# Nanobody variants against Bifidobacterium Cas2

The target is the CRISPR-associated endoribonuclease Cas2 from Bifidobacterium.

Target sequence: MNNLMQRYIVAYDIKDDSRRIRVAKLLQSYGNRLQYSVFLMEMREVRLVRMEERLHTLINGAEDSVVIARLDDAKASESIVFIGSRNYEDVRVPTVI

Starting nanobody, numbered sequentially along the chain: QLQLVESGGGLVQPGGSLRLSCEASGFLLSDLINGWYRQAPGKQRELVAFISPSGRTKYADSVKGRFTISRDNAKNTVYLQMNSLRPEDTAIYYCAAYLDTGYTETDYWGKGTPVTVSS

Predicted starting complex, target first:
Amino acid sequence: MNNLMQRYIVAYDIKDDSRRIRVAKLLQSYGNRLQYSVFLMEMREVRLVRMEERLHTLINGAEDSVVIARLDDAKASESIVFIGSRNYEDVRVPTVI
Amino acid sequence: QLQLVESGGGLVQPGGSLRLSCEASGFLLSDLINGWYRQAPGKQRELVAFISPSGRTKYADSVKGRFTISRDNAKNTVYLQMNSLRPEDTAIYYCAAYLDTGYTETDYWGKGTPVTVSS
């Protein structure tokens, strides 16, 4: 019913190394990695709620933070600019650089 | 085989209250994202509220402070308590449940229950 795809930028600052690895693995199952701690998600809002639920079980709310910003439609995607030579693959397998 | 059956809709005066119920069969609601949506005549269906398996809630801005979503796991039922109703709340209200296994996504929908707010 509410099947509108939305685009989100998800950025995180996780203090603990083990938690940070688990957060990254979770986010990789939902979207594409743009930088070490930045992901682009294209999904329905109901799936975002499920992702938020899983994030809450992984993070330490006193130390960690996650920012989720919804992008406007295609214009926001077309406005994303990459500066630098590093690229991440658009696949579901993690890339270590 | 999740089935969702809404009840509790009806005609109510502005400022009144209604409690919508959505009973599920064939699956446990406590494992899913549960939600209420509404569709007014001539408008697109819109989110009203979600409740997560852990009980976290999310509301549309237009209903915050007036509507409350809740779940009774023993009855396998999700509720929408609607207070301070306004004519703009008039719509068909749909119960929904969302299953995400990591491999597949499935939406379950009720048939809807009409709510009319009118003097």

All structures and binding outcomes here are computed predictions, not measurements.

## Trial 1

In the starting binder, the first reference, S52 in CDR2 hydrogen-bonds to target E53. Does S to K at position 52 weaken or strengthen the grip?

It weakens the predicted grip. No reliable pose emerges, but lysine may be too long for this spot, even though its charge complements glutamate.

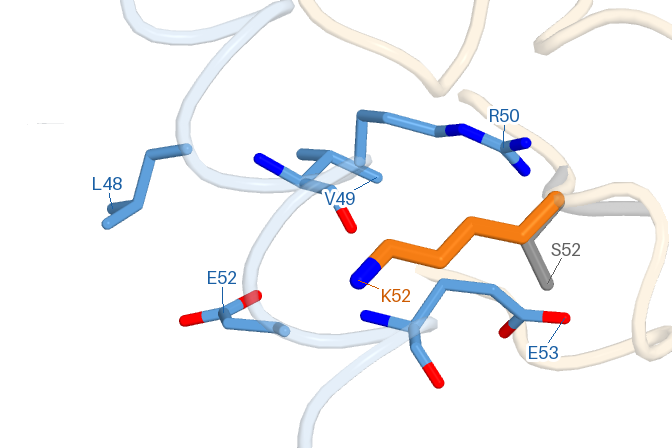
S to K at position 52, laid onto the reference pose near target E52 and E53, with the old side chain gray, the new one orange and target residues blue. Dashes in these pictures mark polar contacts in a single prediction; the text counts only contacts that most of the models share.

## Trial 2

Binder I33 in CDR1 rests against V46, V49 and R50 on a target helix, and binder F50 in CDR2 meets both valines. Are I to L at position 33 and F to Y at position 50 likely to make the binder stickier?

No, predicted binding is about the same, and the reference stays. L33 touches target V46 and V49, and Y50 only V49. These similar side chains probably still cover enough of the hydrophobic patch.

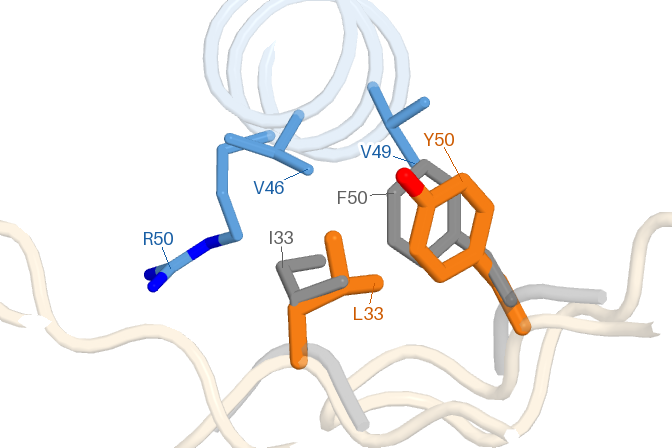
I to L at position 33 and F to Y at position 50, with target V46, V49 and R50.

## Trial 3

With binder I33 on that patch and S52 bonded to target E53, do I to L at position 33 and S to A at position 52 give tighter, looser or the same binding?

About the same, by prediction, and neither is kept. The pose is uncertain, but since alanine has no hydroxyl, small size may matter more at position 52 than the hydrogen bond.

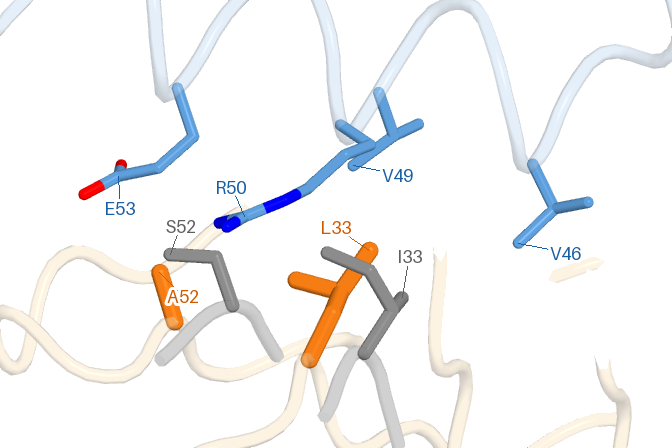
I to L at position 33 and S to A at position 52, with target V46, V49, R50 and E53.

## Trial 4

Next to binder S52 and its bond to target E53, binder P53 grazes target R50 and E53. How does affinity respond to S to T at position 52 and P to A at position 53?

Predicted affinity falls, and the new contacts are unclear. Threonine's extra methyl may crowd the site, or losing proline may loosen CDR2.

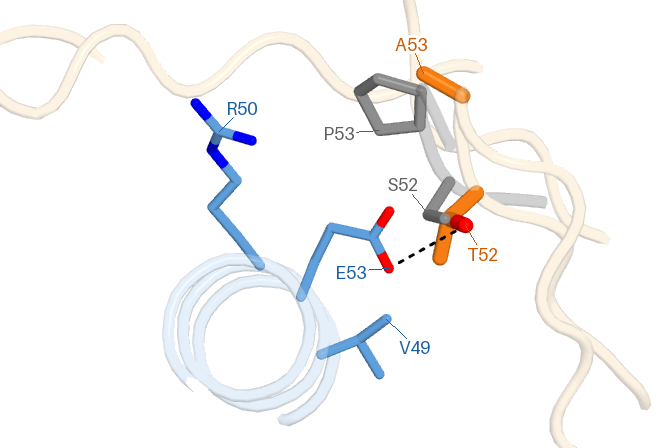
S to T at position 52 and P to A at position 53, with target V49, R50 and E53.

## Trial 5

Binder Y98 in CDR3 lies against target R44, V46 and R47. Does Y to V at position 98 weaken or strengthen the hold?

It greatly strengthens the predicted hold, and this variant becomes the reference. V98 only brushes target R44, but the binder shifts. Its P53 and S54 settle against target R50 and E53, and its D100 hydrogen-bonds to target Y30. Binder I33, R56 and W109 leave target V49, H56 and M1, respectively. The bulky tyrosine may have prevented this better seating.

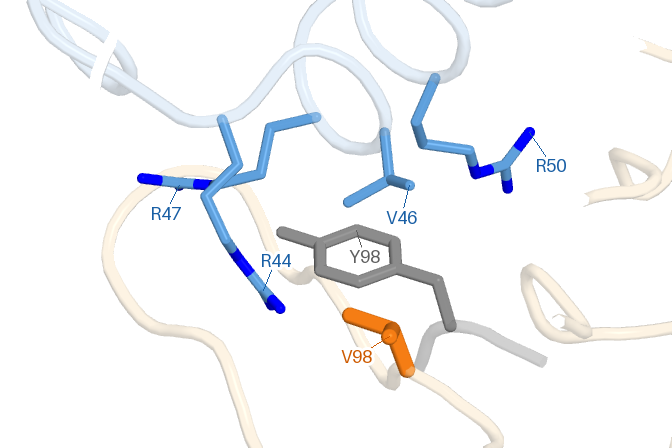
Y to V at position 98, with target R44, V46, R47 and R50.

## Trial 6

The backbone of binder G102 in CDR3 hydrogen-bonds to target R47. Is G to A at position 102 likely to make the binder stickier?

No, it is predicted to be far less sticky, with no dependable pose. The loop may need a backbone shape that only glycine adopts easily, or lack room for even a methyl group.

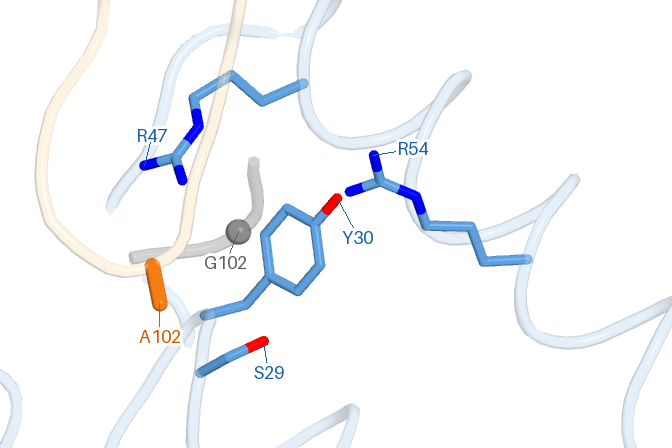
G to A at position 102, laid onto the reference pose near target S29, Y30, R47 and R54.

## Trial 7

Binder R56 in CDR2 touches target V49 and forms a salt bridge with target E52, while G102 bonds to target R47. What is the verdict on R to Y at position 56 with G to Q at position 102?

Far looser predicted binding. The variant cannot be placed reliably. Losing glycine could be enough to explain this, though removing the positive charge may contribute.

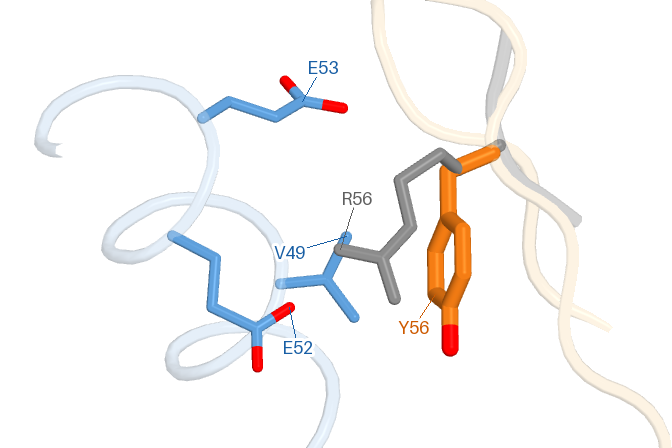
R to Y at position 56, laid onto the reference pose near target V49, E52 and E53.

## Trial 8

Binder S52 bonds to target E53, and T101 in CDR3 skims target R54. What change in affinity follows S to K at position 52 and T to W at position 101?

Predicted affinity falls sharply, and the pose is unresolved. This lysine was already unfavorable alone, so any cost of the large tryptophan cannot be separated out.

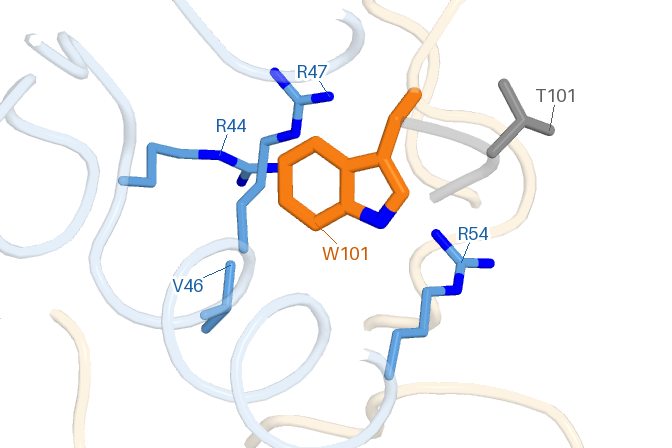
T to W at position 101, laid onto the reference pose near target R44, V46, R47 and R54.

## Trial 9

Binder S52 holds target E53, while V98 hardly reaches target R44. Do S to N at position 52 and V to L at position 98 weaken or strengthen the grip?

They greatly weaken the modelled grip, leaving no trustworthy contacts to inspect. Both side chains grow, and either might disturb the fit against the target helix.

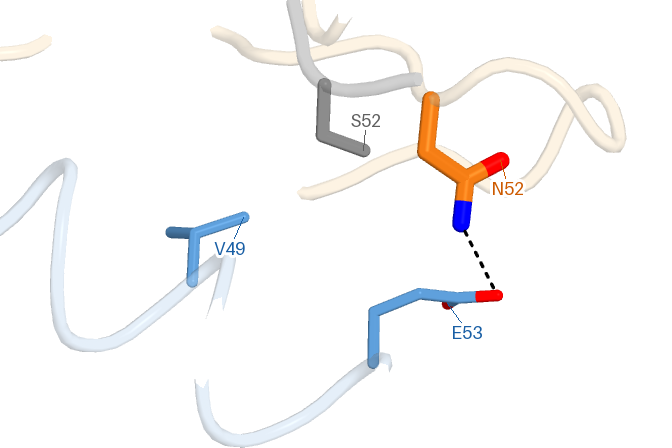
S to N at position 52, with target V49 and E53.

## Trial 10

Target R44 has light contact with binder V98 and a salt bridge with binder D107 in CDR3. Are V to H at position 98 and D to Q at position 107 likely to make the binder stickier?

Yes, it is predicted to be stickier, and both mutations enter the reference. H98 rests on target V46, Q107 only grazes target R44, and binder S54 sits less snugly against target E53. Histidine may reach the helix without tyrosine's full bulk, but neither mutation can be credited alone.

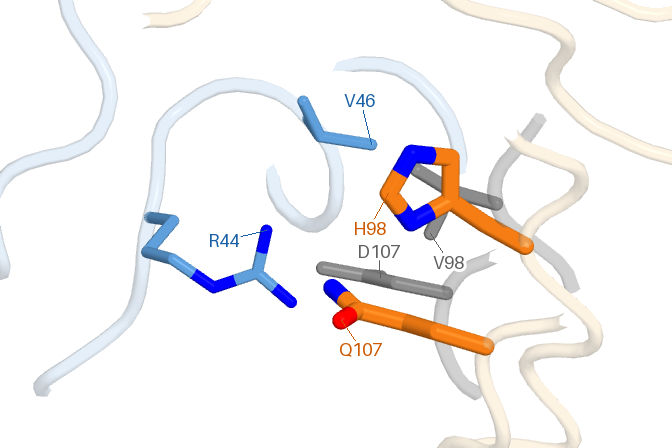
V to H at position 98 and D to Q at position 107, with target R44 and V46.

## Trial 11

Binder G102 still bonds through its backbone to target R47. Is binding tighter, looser or the same after G to W at position 102?

Far looser, the prediction says, and no credible pose results. Like the alanine result, this suggests that the loop accommodates side chains poorly here.

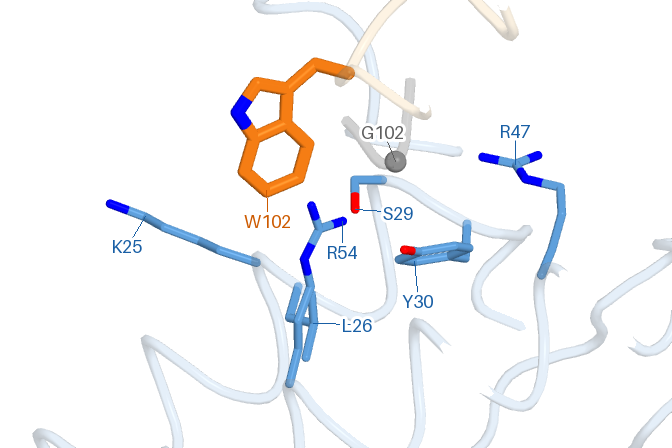
G to W at position 102, laid onto the reference pose near target S29, Y30, R47 and R54.

## Trial 12

Binder I33 now contacts target V46 and R50. What does I to L at position 33, on its own, do to affinity?

Predicted affinity holds steady, so isoleucine stays. L33 keeps both contacts and adds target V49, while binder H98 loses target V46. The gain and loss may offset each other.

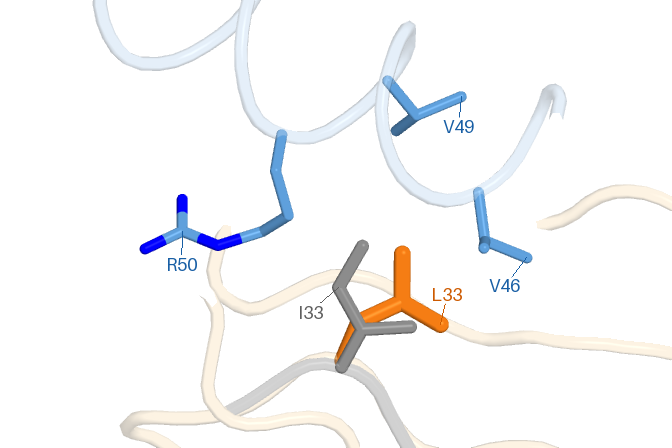
I to L at position 33, with target V46, V49 and R50.

## Trial 13

Binder Y103 in CDR3 leans on target S29, and their backbones share a hydrogen bond. Does Y to P at position 103 weaken or strengthen the hold?

It greatly weakens the predicted hold. P103 loses the bond and only skims target S29 and R47. Binder Y37 gains target N3, but binder F50 and P53 lose target M1 and R50. Proline lacks both the aromatic ring and a backbone NH, and probably reshapes the loop.

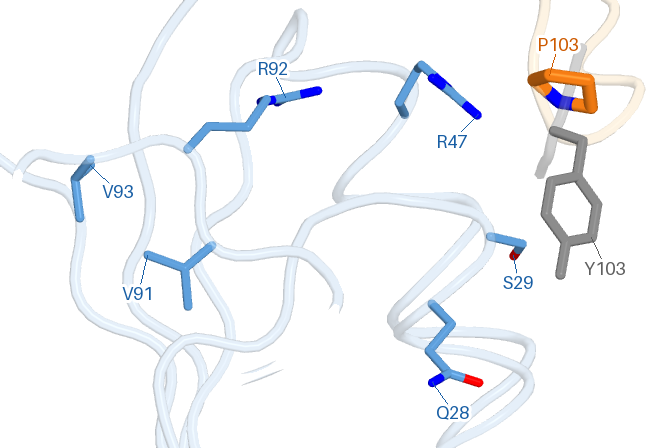
Y to P at position 103, with target Q28, S29 and R47.

## Trial 14

Binder R56 forms a salt bridge with target E52. Is R to I at position 56 likely to make the binder stickier?

No, it is expected to be less sticky. I56 meets target V49 and binder S54 nestles against target E53, but these contacts apparently cannot replace the charge pair.

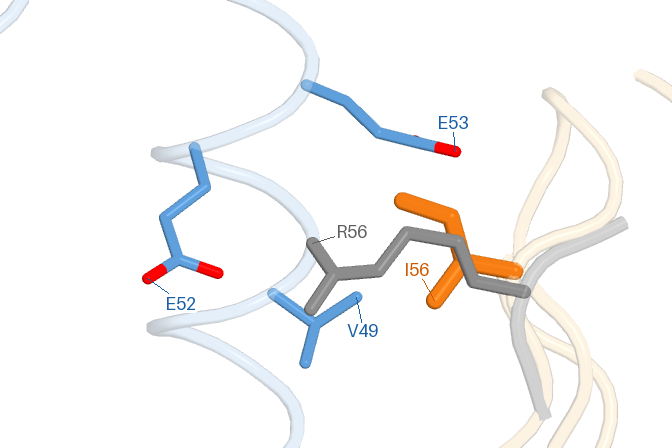
R to I at position 56, with target V49, E52 and E53.

## Trial 15

Given binder Y103's packing and backbone bond with target S29, what is the verdict on Y to V at position 103?

Far looser computed binding, with no settled pose. Valine retains a backbone NH, so that alone seems insufficient. Tyrosine's ring, or the loop shape it supports, probably matters.

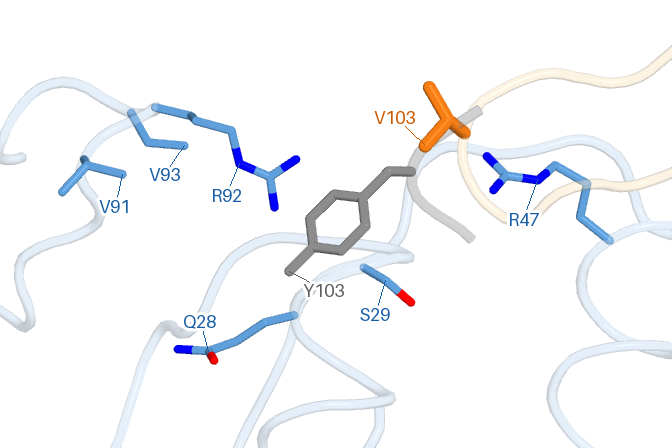
Y to V at position 103, with target Q28, S29 and R47.

## Trial 16

With binder R56 paired to target E52, how does R to K at position 56 change affinity?

Predicted affinity holds steady, and the reference keeps arginine. K56 preserves the salt bridge, although binder E105 loses its own with target R44. Set beside the isoleucine result, this suggests that positive charge is what counts here.

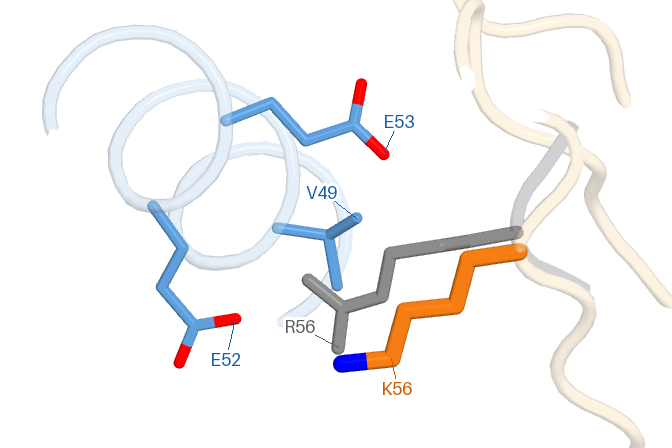
R to K at position 56, with target V49, E52 and E53.

## Trial 17

Binder E105 in CDR3 forms salt bridges with target R44 and R47 and lies against the latter. Does E to R at position 105 weaken or strengthen the grip?

It greatly weakens the predicted grip. There is no reliable pose, but the charge reversal probably turns attraction to those arginines into repulsion.

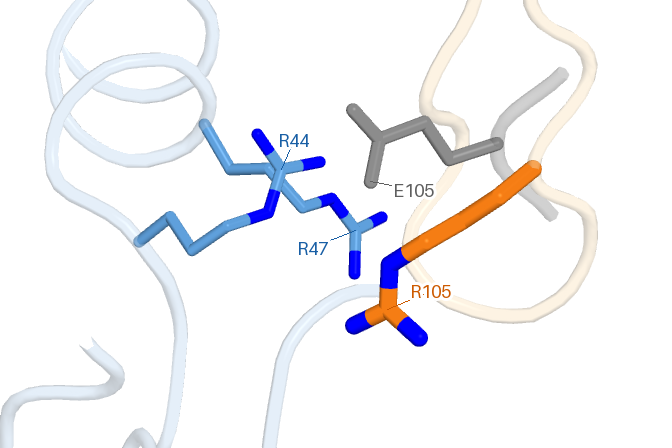
E to R at position 105, laid onto the reference pose near target R44 and R47.

## Which design ranks highest?

The variant from trial 10 does, differing from the start by Y to H at position 98 and D to Q at position 107. Its predicted binding is far better than the start's, and its interface is modelled with moderate confidence.

Final sequence: QLQLVESGGGLVQPGGSLRLSCEASGFLLSDLINGWYRQAPGKQRELVAFISPSGRTKYADSVKGRFTISRDNAKNTVYLQMNSLRPEDTAIYYCAAHLDTGYTETQYWGKGTPVTVSS

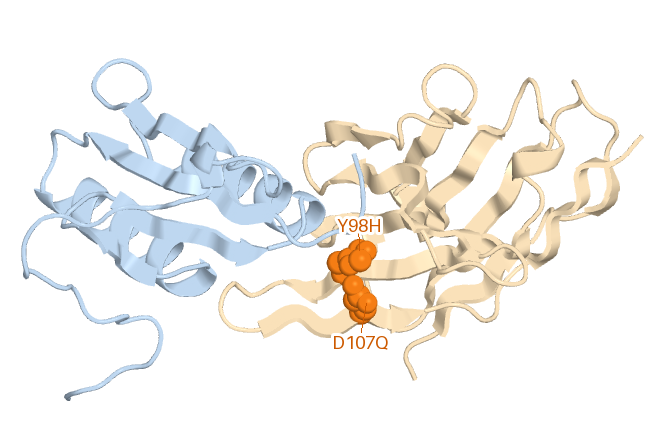
The whole final complex, with the target pale blue, the binder pale orange and side chains that differ from the start as orange spheres.

## What does this target want from a binder?

In CDR3, the predictions favor glycine at 102 and tyrosine at 103, whose backbones bond to target R47 and S29, and an acidic residue at 105 facing target R44 and R47. Binder D100 also engages target Y30, R47, R50 and R54, though no trial varies it. Position 98 fares best with histidine, paired with glutamine at 107, and valine also outranks tyrosine there.

In CDR2, they favor a small residue at 52, where serine joins binder S54 in bonding to target E53, and a positive charge at 56 opposite target E52. Hydrophobic side chains at 33 and 50 cover target V46 and V49 and tolerate conservative mutations.

The predictions argue against enlarging binder position 52, removing the charge at 56, adding a side chain at 102, placing proline or valine at 103, and reversing the charge at 105.